Side-chain changes in a minibinder against a Sphingobacterium helix-turn-helix protein

The target was a helix-turn-helix protein from Sphingobacterium.

Target sequence: MIMENLITDEAKRFKAFRLAENLTQEELGEALGKTKSWINKVENGSRRITLTEVSILRKKFDMSYEWFYEGKGKRVESGKDENLLTVTTALKNEVDLLKQKVEKQDQIIKKLVRDFYAKD

Starting binder sequence: HFTAREQRLIDDYIALAAFLQAIWDALAAGADHDILTDLITQVEQGANALTRNLVAYYGLPPDPEAREVDPDDDDELTDDDKELLRRRFGGPN

Predicted complex (target, then binder):
Amino acid sequence: MIMENLITDEAKRFKAFRLAENLTQEELGEALGKTKSWINKVENGSRRITLTEVSILRKKFDMSYEWFYEGKGKRVESGKDENLLTVTTALKNEVDLLKQKVEKQDQIIKKLVRDFYAKD
Amino acid sequence: HFTAREQRLIDDYIALAAFLQAIWDALAAGADHDILTDLITQVEQGANALTRNLVAYYGLPPDPEAREVDPDDDDELTDDDKELLRRRFGGPN
């Protein structure tokens, strides 16, 4: 529930950011090293954006991490150190999602090993 | 003995699990966030590729709830990527 809300909110703010910068999906894709299709998938919520792409938006367009992840403050924040707590929280969330994916793979690998020993 | 294909699936899983643990440990230790972000992205791409390879190995239909195969997501961890991760985080022995 909470993760779905975060992904939906991030998709909305990703699109809002692109529109506020007067960029087409193709132009934003060029800035991120991605295709137009990739951008469209992020904006409709079918693809999760990671801190890798968010950090590029921060570096190229001064997008605020707090605004993007939490919806707080100004969309653009020029300058200094970003909020380290916000970045660390985003990283922890990304690692947690990876852990869940690897856990599903663990179940399949265990089946492969069991099937191997059953042949014996 | 596992077939070469089966052994590759197992080895890739072991490497991903070890690198995920190493990333978690590095995050707790306060490692550089830019470096962690790059490593997380590479591991995620490898995990997606491993999922597709496991589904193909078992002959299962694609999971209708899973994200469709996307050319942007079709990257597997290369031997070079695995070596880089191993050097940075002391990957699996």

Every structure and binding outcome described here was computed, and none was measured.

The first candidate, Y13M+L36R+D38L, was predicted to impair binding. The binder's Tyr13 had rested against the target's Val102, Gln105 and Ile109 and hydrogen-bonded to its Asp106. Binder Leu36 had covered target Leu91, while binder Asp38 only grazed target Thr52. The variant could not be placed reliably. Losing the ring or putting a charge beside a leucine could each be costly, but the effects were not separated.

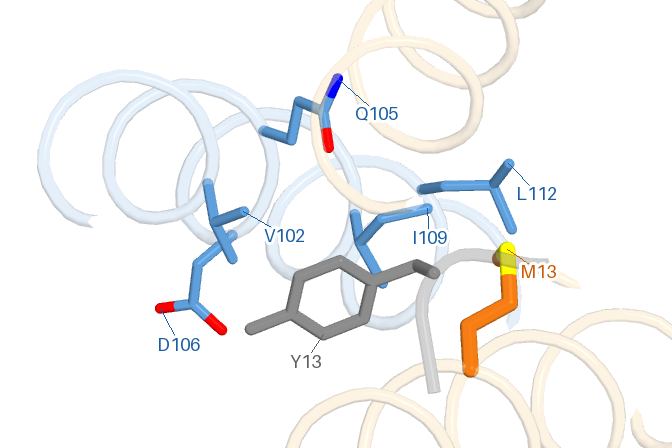
Y13M laid onto the earlier pose, with the old side chain in gray, the new one in orange, and target Val102, Gln105, Asp106 and Ile109 in blue. Throughout, dashed lines are the polar contacts of just the one model drawn; the text follows the consensus of the predictions, so the two can differ.

D38L on its own left predicted binding about the same. This aspartate on the binder's second helix had hardly reached target Thr52, and the leucine version gave no dependable pose. The result suggested that the previous loss owed more to the mutations at positions 13 and 36.

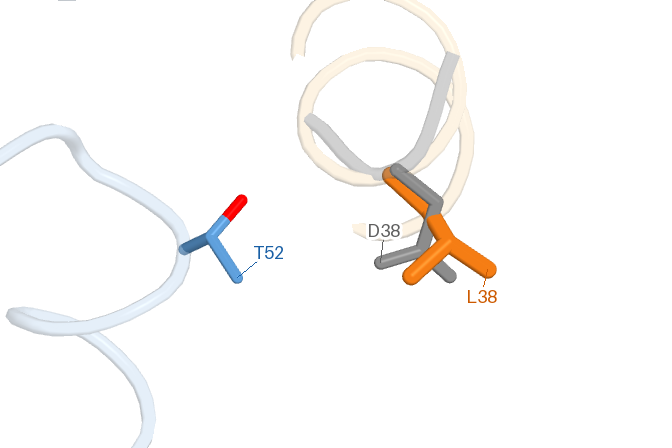
D38L beside target Thr52.

L27D was expected to hurt. Leu27, on the binder's first helix, had leaned on target Leu91. The new arrangement was uncertain, but aspartate is costly to pull out of water and probably made a poor partner for that nonpolar side chain.

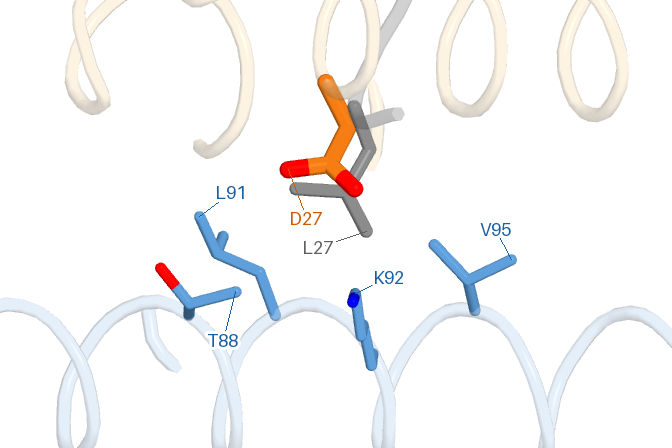
L27D with target Thr88, Leu91, Lys92 and Val95.

With D72Y, expected binding hardly moved. The binder's Asp72 lay in a loop, just brushing target Trp38. A tyrosine can stack against a tryptophan, but the modelled complex was too uncertain to show whether it did.

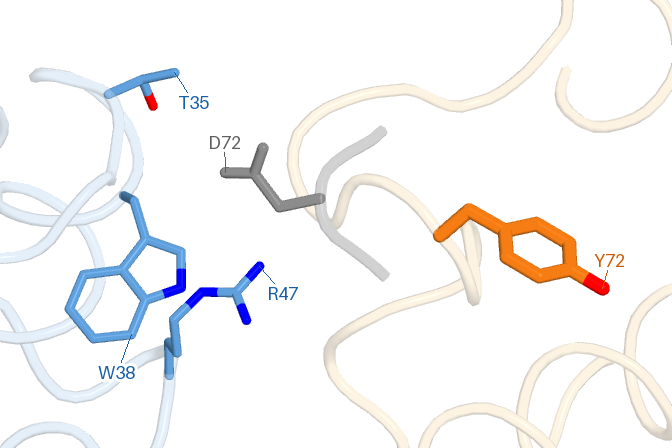
D72Y laid onto the earlier pose, near target Thr35, Trp38 and Arg47.

The combination L20Q+A47M+D72K was predicted to impair binding. Binder Leu20 had nestled among target Leu98, Lys99 and Val102, and binder Ala47 had sat against target Lys101 with a backbone hydrogen bond to target Gln105. No trustworthy pose emerged. A polar glutamine in a greasy patch, crowding by methionine or the charge reversal in the loop could each have contributed.

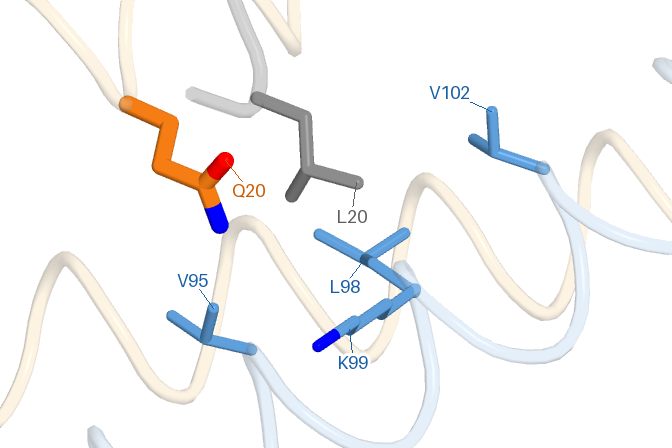
L20Q laid onto the earlier pose, among target Val95, Leu98, Lys99 and Val102.

L36W was expected to hurt binding, so the starting sequence remained the best design so far. The binder's leucine had touched target Leu91, and the tryptophan variant could not be positioned with confidence. Since tryptophan is also hydrophobic, size or shape seemed the likelier problem, a reading that also fit the earlier candidate with arginine here.

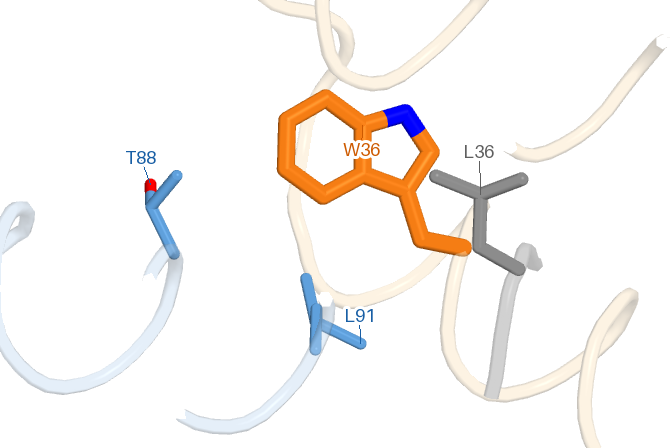
L36W next to target Thr88 and Leu91.

T37I was predicted to improve binding greatly. On the binder's second helix, Thr37 had contacted target Leu51 and Thr52, with a backbone hydrogen bond to the latter. Isoleucine kept the target's Leu51 and reached its Ser55, suggesting that a larger nonpolar side chain filled this spot better. Elsewhere, binder Glu44 gained a hydrogen bond to target Thr52, binder Glu76 a backbone hydrogen bond to target Lys36, and binder Asp80 a salt bridge with target Lys15. The mutation was carried forward.

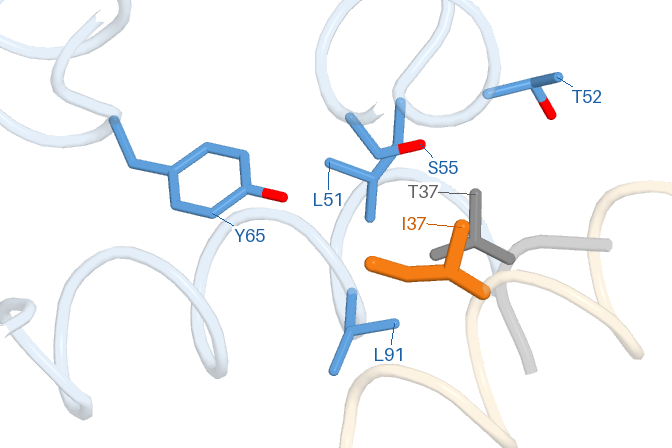
T37I with target Leu51, Thr52, Ser55, Tyr65 and Leu91.

Y13F made little difference to predicted binding and was not kept. Phenylalanine preserved the ring's contacts with target Val102, Gln105, Asp106 and Ile109 but lacked the hydroxyl that had bonded to that aspartate. The bond from binder Glu44 to target Thr52 also disappeared. The ring's packing apparently sufficed at position 13.

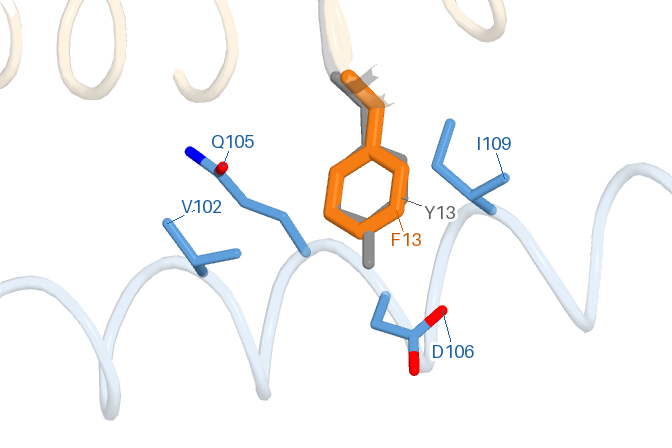
Y13F against target Val102, Gln105, Asp106 and Ile109.

T41I was expected to hurt. The binder's Thr41 had hydrogen-bonded to target Thr52, whereas isoleucine could only press against that residue and neighbouring Leu51. The pose shifted, and among other changes binder Ile37 left target Ser55 for target Tyr65. Added nonpolar contact did not seem to repay the lost hydrogen bond.

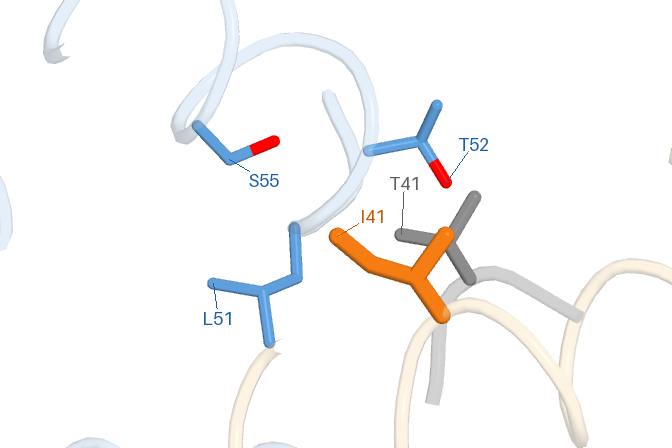
T41I near target Leu51, Thr52 and Ser55.

For T78N, the prediction was essentially unchanged. The threonine, in a binder loop, had only skimmed target Gln25 and Asn40, and asparagine formed a hydrogen bond to that glutamine. Such a bond may merely replace one with water, and the mutation was set aside.

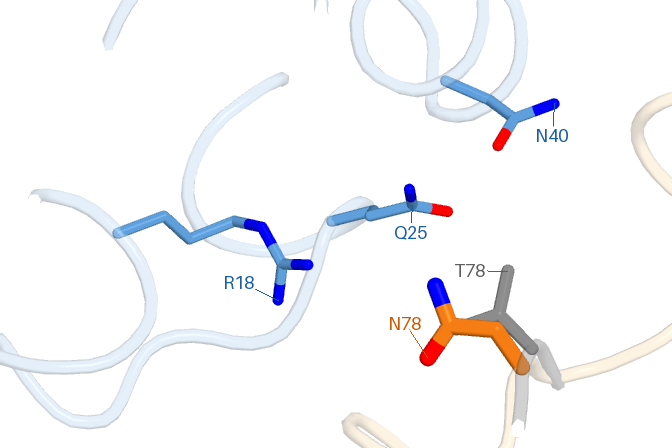
T78N with target Arg18, Gln25 and Asn40.

I23T was predicted to help, and it joined T37I in the best design so far. Old and new side chains on the binder's first helix both made only glancing contact with target Val95, so local contacts did not explain the gain. The helices may have settled differently: binder Leu27 picked up target Val95, binder Ile40 reached target Leu91, and binder Asp70 bonded to the backbone of target Trp38. Meanwhile, binder Tyr58 let go of target Leu112.

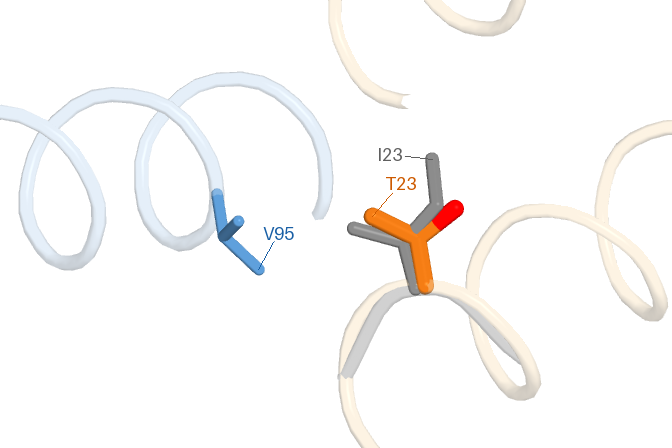
I23T beside target Val95.

The I37V candidate was predicted to impair binding. Valine, a carbon shorter than isoleucine, still met target Leu51 but fell short of target Ser55. The hydrogen bond from binder His33 to target Thr88 also went, as did the newly gained contacts of binder Ile40 and Asp70. Reach, and not just hydrophobicity, appeared to matter here.

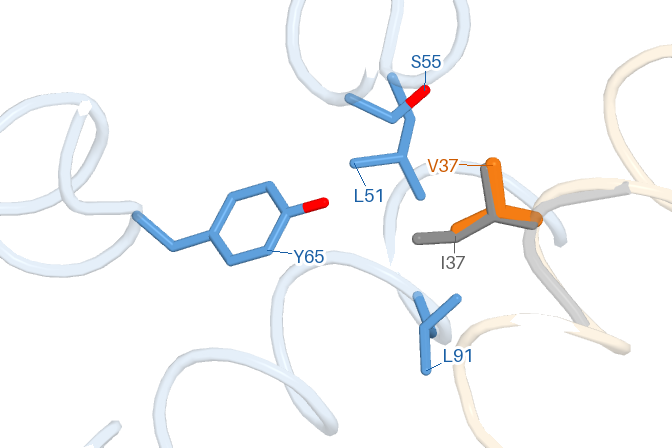
I37V with target Leu51, Ser55, Tyr65 and Leu91.

D34E+I37S+I40L was expected to hurt badly. Binder Asp34 had been only marginally in touch with target Lys59, but binder Ile37 had spanned target Leu51 and Ser55, and binder Ile40 had lain against target Leu91, Glu94 and Val95. The variant had no reliable pose. Small, polar serine was a natural suspect given the other results at position 37, though it was never tested alone.

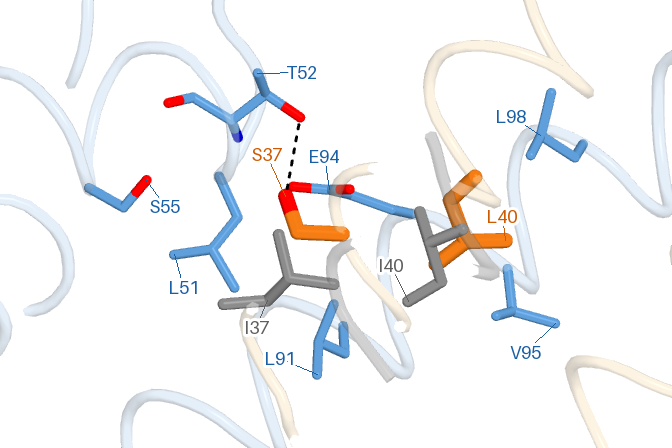
I40L and I37S among target Leu51, Ser55, Leu91, Glu94 and Val95.

E44Y came out about even in predicted binding and was not adopted. Binder Glu44 had contacted target Thr50 and Leu98 and bonded to target Thr52, but sat near the like charge of target Glu94. Tyrosine kept the packing and hydrogen-bonded to that glutamate instead. The gains and losses may have cancelled.

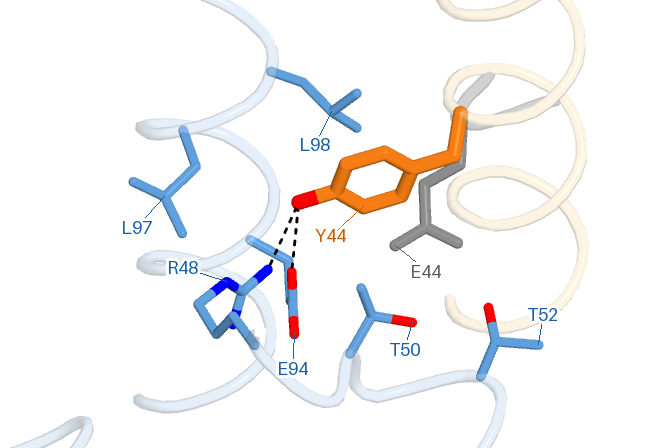
E44Y with target Thr50, Thr52, Glu94 and Leu98.

Together, H1V+W24A+D70Q were predicted to improve binding, and all three were carried forward. Binder position 1 stayed at the fringe of target Phe116. Alanine at 24 gave up most of the tryptophan's contact with target Val95. In the binder's loop, Gln70 rested on target Ser37, replacing the aspartate's hydrogen bonds to target Thr35 and the backbone of target Trp38. Binder Glu65 also gained a backbone hydrogen bond to target Arg47. These contacts offered no clear explanation, and no single mutation could take the credit.

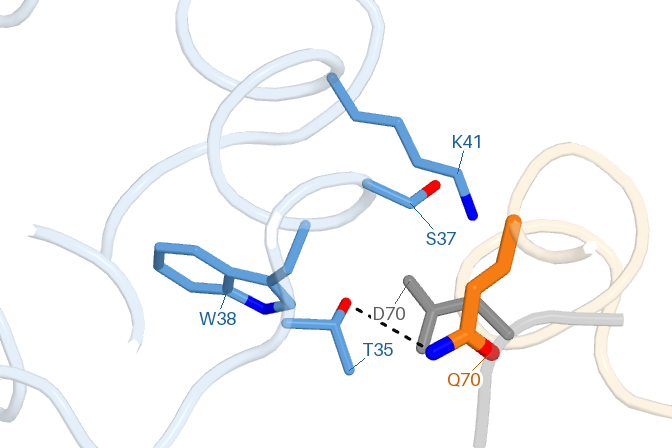
D70Q near target Thr35, Ser37, Trp38 and Lys41.

I40V was expected neither to help nor to hurt. The shorter side chain on the binder's second helix retained target Glu94 but lost target Leu91 and Val95, and binder Glu65 lost its bond to target Arg47. Position 40 seemed more tolerant of trimming than position 37, although isoleucine stayed in the design.

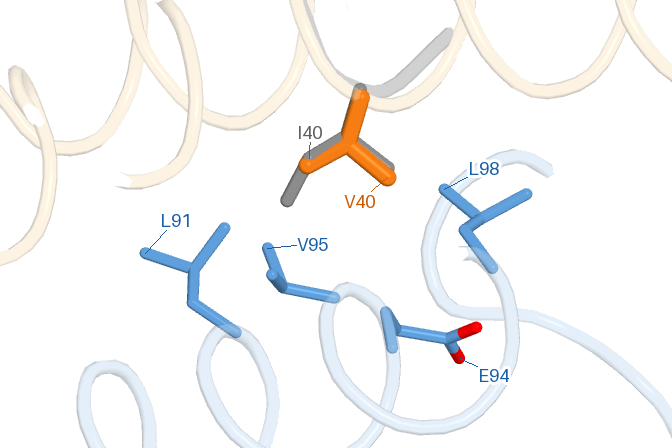
I40V with target Leu91, Glu94, Val95 and Leu98.

T41V was predicted to impair binding severely. Valine is nearly threonine's shape, with a methyl in place of the hydroxyl, so it still touched target Thr52 but could not hydrogen-bond to it. As with T41I, binder Ile37 moved from target Ser55 to target Tyr65, and binder Ile40 lost target Glu94. Both results suggested that the hydroxyl helped hold the binder's second helix in place.

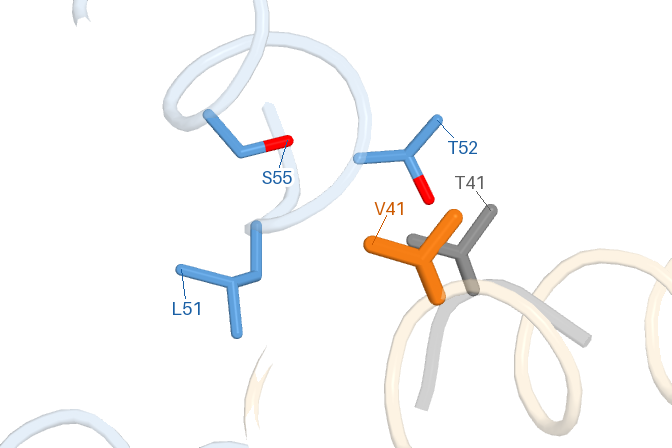
T41V beside target Leu51, Thr52 and Ser55.

R67I had no appreciable effect on predicted binding and was not kept. The arginine in the binder's loop had scarcely met target Lys41, while isoleucine lay against it and added a backbone hydrogen bond. As at position 78, a closer loop contact brought no evident benefit.

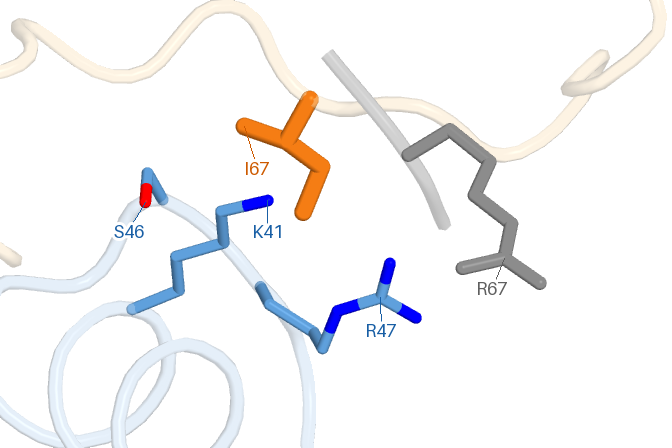
R67I, with the old binder laid onto the new pose, near target Lys41, Ser46 and Arg47.

The best design overall carried H1V+I23T+W24A+T37I+D70Q. It was predicted to bind far better than the start, and its interface was modelled with confidence.

Final binder sequence: VFTAREQRLIDDYIALAAFLQATADALAAGADHDILIDLITQVEQGANALTRNLVAYYGLPPDPEAREVQPDDDDELTDDDKELLRRRFGGPN

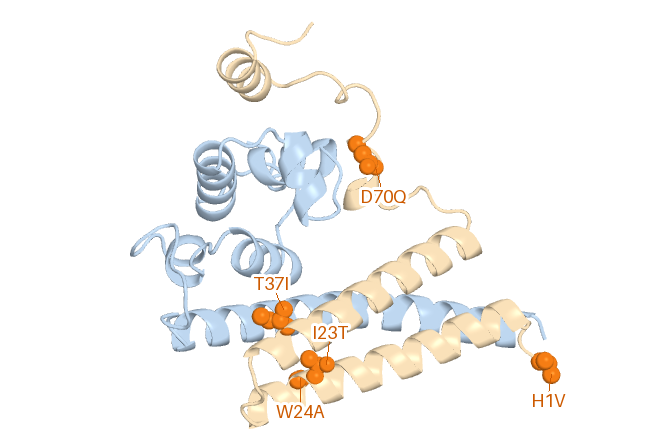
The whole final complex, with the target in pale blue, the binder in pale orange and the side chains that differ from the start as orange spheres.

Against this target, the predictions most clearly favored two residues on the binder's second helix: isoleucine at 37, long enough to span target Leu51 and Ser55, and threonine at 41, with a hydroxyl for target Thr52. Along the target's helical stretch from Leu91 to Ile109, they favored keeping the binder's leucines at 27 and 36 and, on evidence from combined mutations, probably its Leu20 and a ring at 13, where tyrosine and phenylalanine did about equally well. Threonine was preferred to isoleucine at binder position 23, while the binder's Val1, Ala24 and Gln70 were supported only as a group.

The predictions left some freedom at binder positions 38, 40 and 44 and at loop positions 67, 72 and 78. They argued against shortening the binder's Ile37, making its Thr41 nonpolar, or facing target Leu91 with an acid at 27 or a bulky side chain at 36.